# Mutating an antibody Fv against SpoOM

The starting design is an antibody Fv that sits across strands and neighbouring loops of the SpoOM protein from Nannocystis, using both its heavy and light chains.

Target sequence: MSFIDRIKHAIVGNGEGIALRDLQTAVRAGEDLRGTLELVGGEHDVNLEGVLLRLDEERLIYDNPRHGDFDFWREAAAVTIPLGRSLAPGERLQVPVVLRLPPDLEPSATHRRYRVTAKLQASGRHPKASALVDVVA

Starting design: VH: EVQLVQSGAEVKKPGESLKISCKGSGYKFTRYDIGWVRQMPGKGLEWMGMIFSQYVNPYYSEKFKVQVTISADKSISTAYLQWSSLKASDTAMYYCARISSKLFNPLDYWGQGTLVTVSS VL: DIVMTQTPLSLSVTPGQPASISCRSSQSLLNQWQDNDLHWYLQKPGQSPQLLIYEASNRFSGVPDRFSGSGSGTDFTLKISRVEAEDVGVYYCMQVYDRNRTFGQGTKVEIK

Predicted structure:
Amino acid sequence: MSFIDRIKHAIVGNGEGIALRDLQTAVRAGEDLRGTLELVGGEHDVNLEGVLLRLDEERLIYDNPRHGDFDFWREAAAVTIPLGRSLAPGERLQVPVVLRLPPDLEPSATHRRYRVTAKLQASGRHPKASALVDVVA
Amino acid sequence: EVQLVQSGAEVKKPGESLKISCKGSGYKFTRYDIGWVRQMPGKGLEWMGMIFSQYVNPYYSEKFKVQVTISADKSISTAYLQWSSLKASDTAMYYCARISSKLFNPLDYWGQGTLVTVSS
Amino acid sequence: DIVMTQTPLSLSVTPGQPASISCRSSQSLLNQWQDNDLHWYLQKPGQSPQLLIYEASNRFSGVPDRFSGSGSGTDFTLKISRVEAEDVGVYYCMQVYDRNRTFGQGTKVEIK
Repeated sequence: MSFIDRIKHAIVGNGEGIALRDLQTAVRAGEDLRGTLELVGGEHDVNLEGVLLRLDEERLIYDNPRHGDFDFWREAAAVTIPLGRSLAPGERLQVPVVLRLPPDLEPSATHRRYRVTAKLQASGRHPKASALVDVVA
Repeated sequence: EVQLVQSGAEVKKPGESLKISCKGSGYKFTRYDIGWVRQMPGKGLEWMGMIFSQYVNPYYSEKFKVQVTISADKSISTAYLQWSSLKASDTAMYYCARISSKLFNPLDYWGQGTLVTVSS
Repeated sequence: DIVMTQTPLSLSVTPGQPASISCRSSQSLLNQWQDNDLHWYLQKPGQSPQLLIYEASNRFSGVPDRFSGSGSGTDFTLKISRVEAEDVGVYYCMQVYDRNRTFGQGTKVEIK
């Protein structure tokens, strides 16, 4: 169990829940980031179009000027996973997810870290879940 | 169970140094950053800054940049807040809190607070 | 700095009645995901603050469903549908849109 992450769960509040489970916490550039997405139905039937899975590079600034720069992140990789089904109230759905990392992706460092985010694509609410990921050399 | 346990209350005189601690347990310390929040007596909450737990690098709000030092020792899952020379105006409650990387950066768990009293 | 303004600063509520707290930011808190970088906390008397609502409208684990958050952009509301004695304390909004996070002034909720 070298890279298997602990089960993580986004709390279902006002609707559908989403959680990233069994997510690798470290991955090499050019390799696949794997995990399982758990969806939990809310109060009503909903139609699921898909899930956007995106890896973002976050820049960490230790001492910045006061000029606001709201783009402290860049998309490093993304995939849309089609679902095309309904989700009943209280239903749990598990979806295997895979995201291929670019082979030239820079490793995690003091000023660079990575976050994977899964965002549900459906009418109405678009809940999301995220986790930090180490890109290793 | 996630817990943040802070060091005990301190009574100090102006000009003295102080280092208070915040020990995290029940989670992987390097996966969640730690923030520091000040509450002066009878006042609201103020963001002081944070430590990025994996690489042990601090970030300071501008008000506190030269007032305090934020550090950590990840081998013992502990963050620190430190003054080289306390002032009476440093009298306050100081909280540490965990920054949830999963819930898009709320302070999801808080320490119990450390009361620092600075008087002559 | 992003200024967070709460109203009212103090609120006395009859038990079982609703309460509503407003938080306004000096700029939009919508991020690249079209989510709001706005969170709500409760500090009960003599206790540390605790997370209630994240991203404007999501209840944190263990928070009763009588608490709800709404709003977007610059205007946000926390509602308690039926105030109970345990809800007494000071409520704070906090923005995390930029790195220099800021709290609102706080709203003290009391039972009359």

Numbering runs sequentially along each chain, not by an antibody scheme. Heavy D33 forms a salt bridge with target R113, light D35 with target K119 and K128, and light E55 with target K128. Heavy F104 and light W33 lie against the strands around target T117, while heavy Y55 meets the loop at target A109 and T110.

All structures and changes in binding here are computed, and none has been checked by experiment.

## Step 1: What do heavy N57->V and heavy K102->T do?

Prediction: The variant ranks higher than the start, and both mutations are kept. In CDR-H2, valine gives up asparagine's hydrogen bond to target Y62 but still rests against it and reaches target T110. In CDR-H3, threonine only grazes target S130, as lysine did. Removing a positive charge near a basic surface may help, but the pose shifts and neither mutation is tested alone.

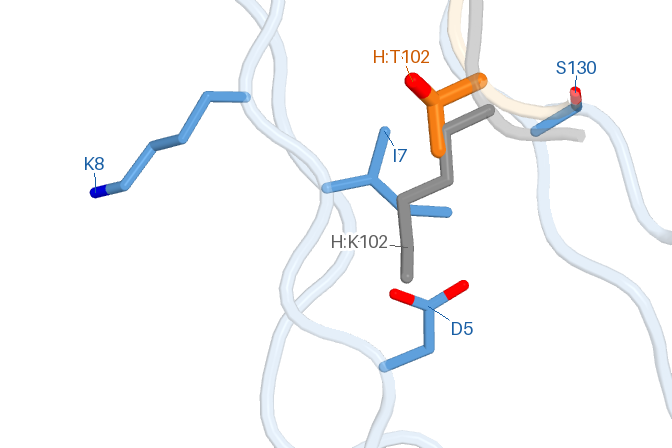
Heavy K102->T, with the old side chain gray, the new one orange, and target D5, I7, K8 and S130 blue. These views use one predicted model apiece and draw its polar contacts as dashes; some don't hold up in repeat predictions, and the text doesn't count them.

## Step 2: How do heavy R31->T and heavy V57->L fare?

Prediction: The rank is about level with the best design so far, so neither is kept. In CDR-H1, arginine touched target T25 and hydrogen-bonded to the target L132 backbone, whereas the shorter threonine hardly reaches L132. Leucine trades target Y62 and T110 for L60 as the pose shifts, suggesting that these contacts are replaceable.

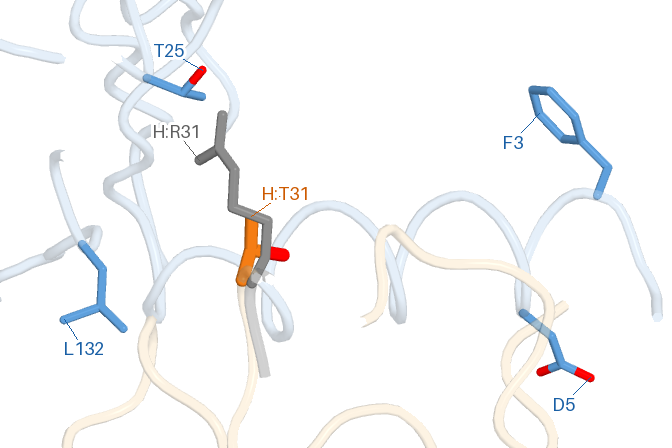
Heavy R31->T beside target F3, D5, T25 and L132.

## Step 3: What follows from heavy D33->Y and heavy Y55->K?

Prediction: Binding is expected to be far weaker, and both are dropped. Heavy D33, in CDR-H1, paired with target R113, and heavy Y55, in CDR-H2, lay against target A109 and T110. The variant cannot be placed reliably. Removing an acid and adding a lysine plausibly spoils the charge match with this arginine-rich patch.

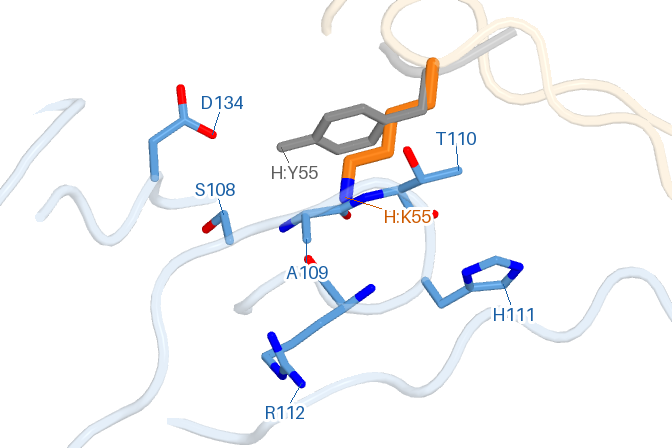
Heavy Y55->K, with the variant laid onto the earlier pose, near target A109, T110, H111 and R112.

## Step 4: Where do heavy K28->D and heavy S101->V rank?

Prediction: They rank higher and are carried forward. Heavy position 28, in CDR-H1, has no lasting contact before or after, though aspartate may suit the basic site from a distance. In CDR-H3, valine keeps the backbone hydrogen bond to target R115 and offers target L132 a more hydrophobic neighbour. The backbone bond to target S130 passes to heavy T102. Either mutation could be responsible.

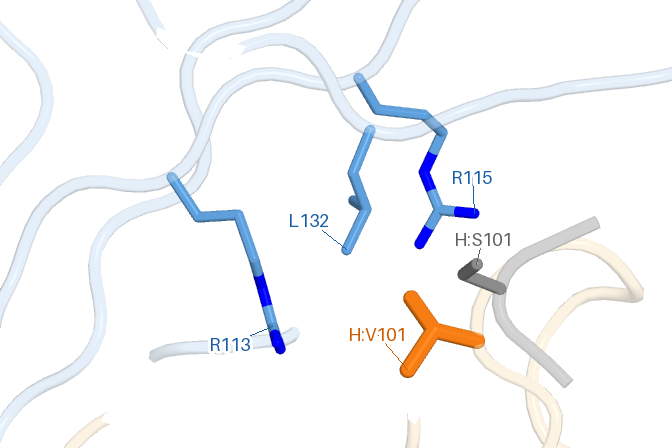
Heavy S101->V beside target R113, R115 and L132.

## Step 5: What happens with heavy V101->T and light E55->S?

Prediction: The pair is expected to hurt greatly and is discarded. Serine in CDR-L2 loses glutamate's salt bridge to target K128 and finds no steady partner. Threonine retains valine's contacts with target R115 and L132, although the pose shifts. The missing salt bridge is the likelier cause, but it is not isolated.

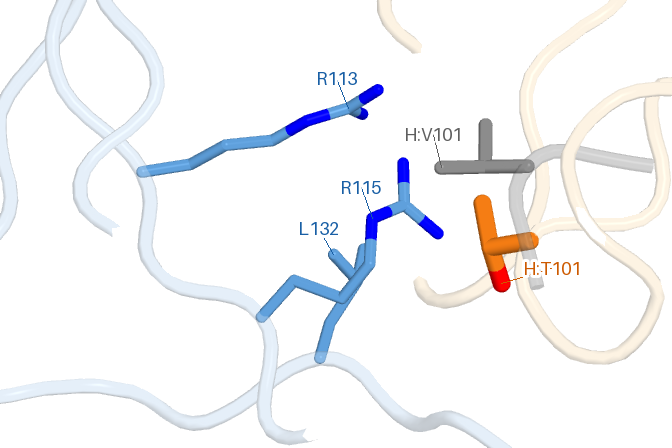
Heavy V101->T with target R113, R115 and L132.

## Step 6: How do heavy Y55->F and light N58->L compare?

Prediction: The rank hardly moves, and neither is adopted. Without its hydroxyl, the heavy-chain ring still meets target L60 and T110, and exchanges A109 for H111 and R113. In CDR-L2, leucine replaces a hydrogen bond to target R125 with nonpolar contact at target I11, perhaps an even trade.

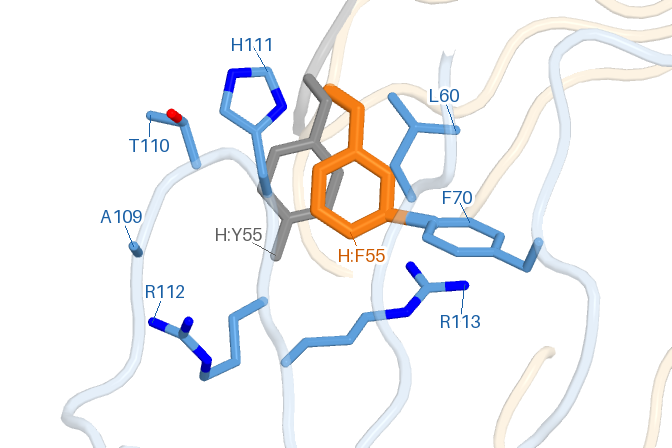
Heavy Y55->F, with the old binder laid onto the new pose, near target L60, T110, H111 and R113.

## Step 7: What do heavy T102->I and heavy N105->F change?

Prediction: Modelled binding is about the same, so the best design so far stands. Isoleucine preserves threonine's backbone hydrogen bond to target S130 and its packing there and at A131, suggesting that the hydroxyl is dispensable. Further along CDR-H3, phenylalanine reaches target W73 where asparagine had no regular partner, with no evident net benefit.

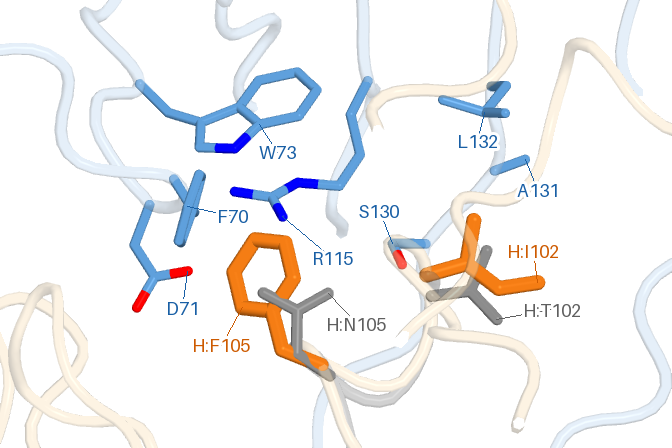
Heavy T102->I and N105->F with target W73, R115, S130 and A131.

## Step 8: What comes of heavy N105->V and light R99->K?

Prediction: This variant ranks lower and is set aside. Neither asparagine nor valine at heavy position 105 holds a target contact. In CDR-L3, arginine lay against target F70, while lysine meets F72. The pose shifts and heavy R31 loses a salt bridge to target D134, so the cost may be indirect.

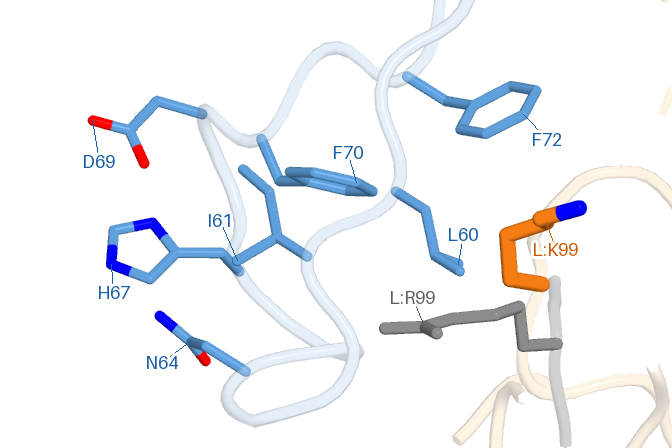
Light R99->K near target H67, D69, F70 and F72.

## Step 9: How do light Q32->Y and light W33->D fare?

Prediction: The pair is expected to be neutral and is not retained. In CDR-L1, glutamine hydrogen-bonded to target R54 and touched W73, whereas tyrosine leans on target E75. Aspartate replaces tryptophan's broad packing with salt bridges to target R54 and K128, keeping the backbone bond to target K119. In the shifted pose, charge pairing may offset the lost surface.

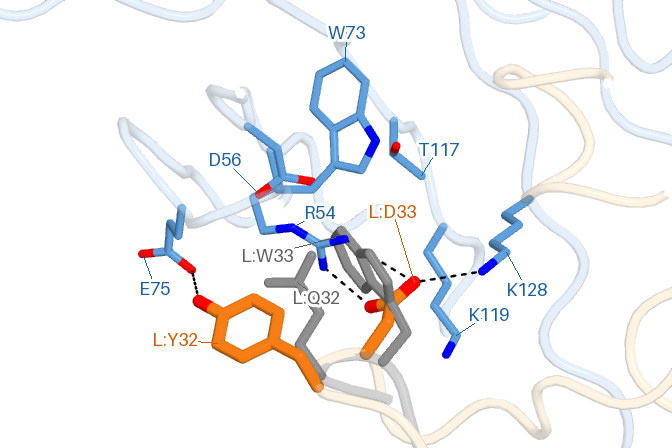
Light Q32->Y and W33->D with target R54, W73, E75, K119 and K128.

## Step 10: Where do heavy V101->W and heavy T102->G rank?

Prediction: They rank far lower, and both are dropped. Tryptophan contacts target S130 but loses valine's hold on target R115 and L132. Glycine gives up threonine's contacts with target S130 and A131 and merely brushes R113. A bulky ring beside a flexible glycine may unseat CDR-H3, consistent with the altered pose.

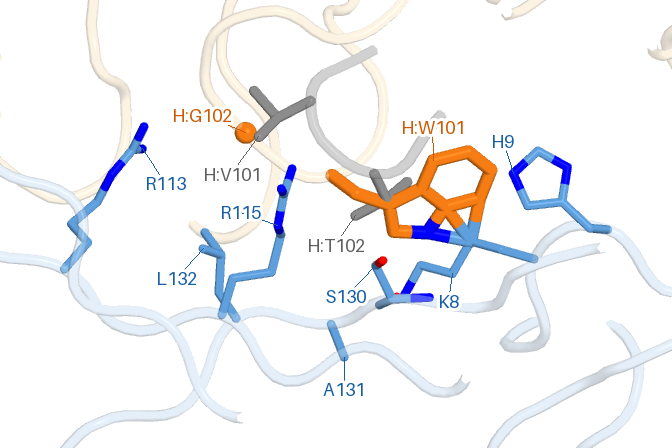
Heavy V101->W and T102->G near target R113, R115, S130, A131 and L132.

## Step 11: What follows from light D35->Q and light R99->L?

Prediction: Computed binding is much weaker, so neither is kept. Light D35, in CDR-L1, bridged target K119 and K128, and light R99 rested on target F70. No dependable pose emerges for the variant. Neutral glutamine cannot form those salt bridges, which is a plausible cause, though leucine may contribute.

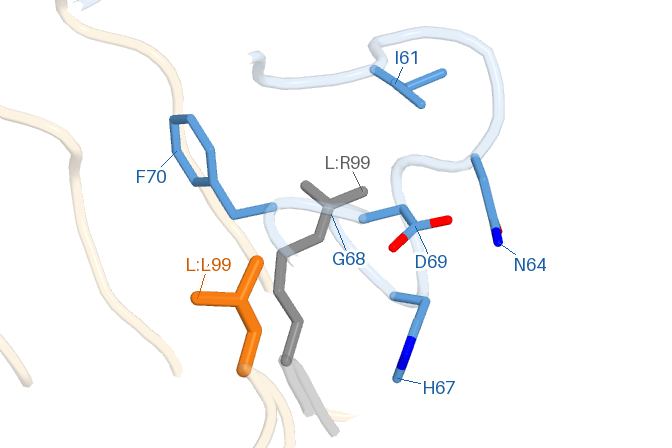
Light R99->L with target N64, H67, D69 and F70.

## Step 12: What do light Q32->S and light W33->Y do?

Prediction: Together they are expected to help, and both are carried forward. Serine keeps the hydrogen bond to target R54 but leaves W73. Tyrosine preserves tryptophan's packing against target R54, T117, K119 and K128, and adds hydrogen bonds to R54, D56 and T117. A hydroxyl-bearing ring seems suited to this polar patch, but its share cannot be separated from serine's.

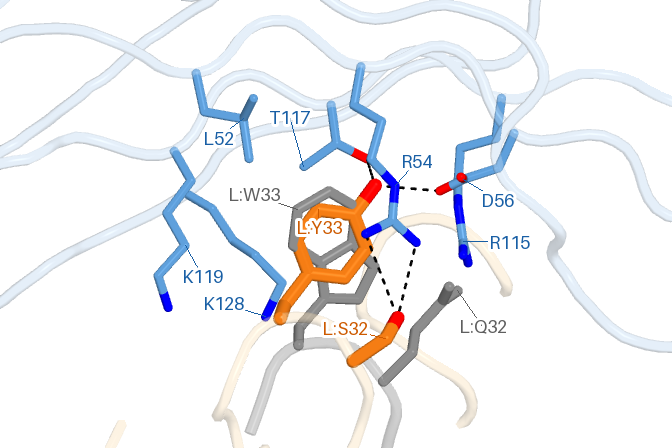
Light Q32->S and W33->Y with target R54, D56, T117, K119 and K128.

## Step 13: How do heavy Y55->W and heavy Y59->F compare?

Prediction: The rank is essentially unchanged, and both CDR-H2 tyrosines stay. Tryptophan covers the same stretch, target T110 to R113, exchanging hydrogen bonds with target E58 for one to the T110 backbone. Phenylalanine only skims target H67, where tyrosine packed. Both positions appear to tolerate another aromatic residue.

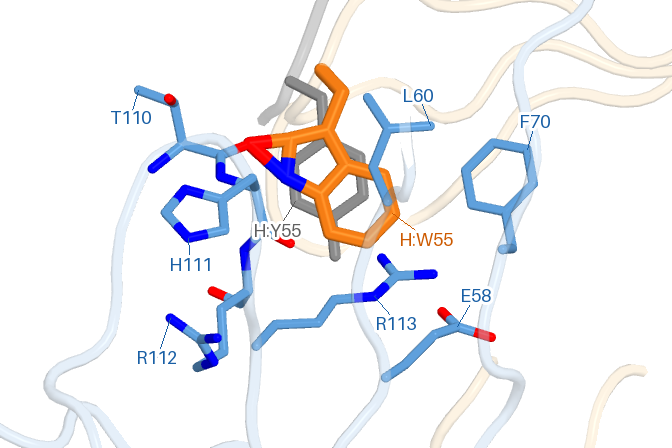
Heavy Y55->W beside target E58, L60, T110, H111 and R113.

## Step 14: What happens with heavy S100->D and light Y33->W?

Prediction: The variant ranks higher and becomes the best design so far. Restoring tryptophan keeps the packing and the backbone bond to target K119, but loses tyrosine's extra hydrogen bonds. Light S32 also loses its bond to target R54. Heavy position 100, in CDR-H3, has no steady partner either way, so the contacts do not explain the gain. Longer-range attraction between aspartate and the basic site is one possibility.

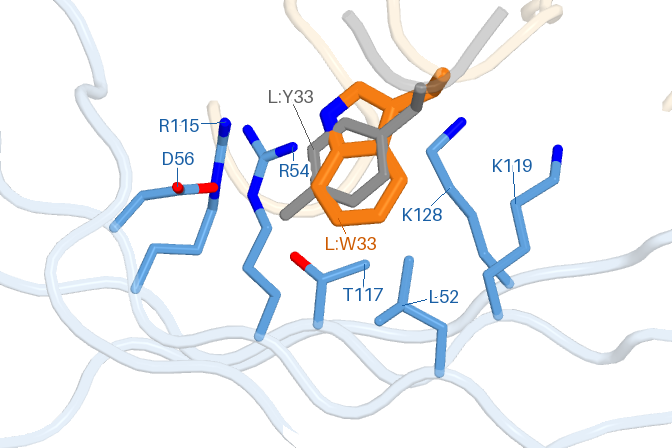
Light Y33->W with target R54, D56, T117, K119 and K128.

## Step 15: What comes of heavy S53->T and heavy T102->P?

Prediction: Expected binding is weaker, and neither is kept. Heavy position 53, in CDR-H2, makes no lasting contact with either side chain. Proline retains the backbone bond to target S130 but loses the packing there and at A131, while heavy V101 loses its bond to target R115. Proline's rigid ring may distort the loop, although heavy T53 could also matter.

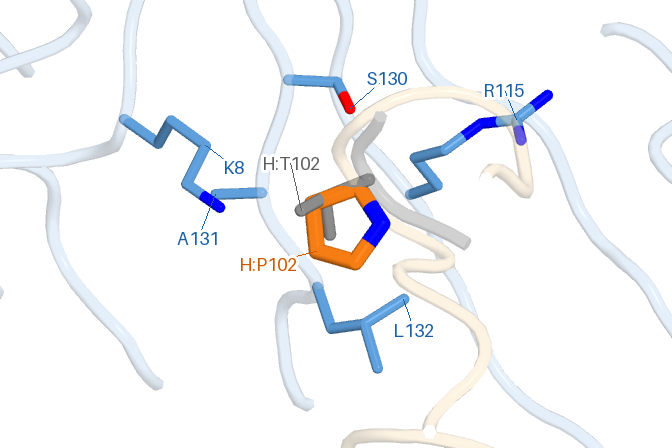
Heavy T102->P near target R115, S130, A131 and L132.

## The final design and what this target wants

The best design overall comes from step 14 and ranks far higher than the start. It carries heavy K28->D, N57->V, S100->D, S101->V and K102->T, plus light Q32->S, and its interface is modelled with confidence.

Final design: VH: EVQLVQSGAEVKKPGESLKISCKGSGYDFTRYDIGWVRQMPGKGLEWMGMIFSQYVVPYYSEKFKVQVTISADKSISTAYLQWSSLKASDTAMYYCARIDVTLFNPLDYWGQGTLVTVSS VL: DIVMTQTPLSLSVTPGQPASISCRSSQSLLNSWQDNDLHWYLQKPGQSPQLLIYEASNRFSGVPDRFSGSGSGTDFTLKISRVEAEDVGVYYCMQVYDRNRTFGQGTKVEIK

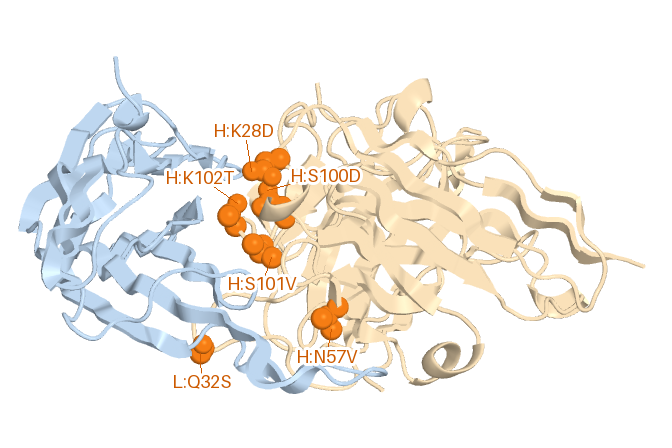
The final complex, with the target pale blue, the binder pale orange, and side chains that differ from the start as orange spheres.

The predictions favor acids facing the target's basic strands: heavy D33 at target R113, light D35 at target K119 and K128, and light E55 at target K128. Every variant lacking one ranks far lower, although each carries a second mutation.

They also favor aromatic packing from heavy Y55, where phenylalanine and tryptophan are tolerated, and from light position 33, where tryptophan and tyrosine both appear in improved designs and aspartate seems a workable alternative. Heavy F52 and Y59 cover target F70 and F72, and heavy F104 meets target R115 and K128.

In CDR-H3, compact branched residues such as heavy V101 and T102 are favored, with their backbones bonded to target R115 and S130. Judging from paired mutations, the things to avoid are great bulk, glycine or proline in that segment, lysine at heavy position 55, and loss of the salt-bridging acids. Light R99 is also safer left alone, since both variants that replace it rank lower.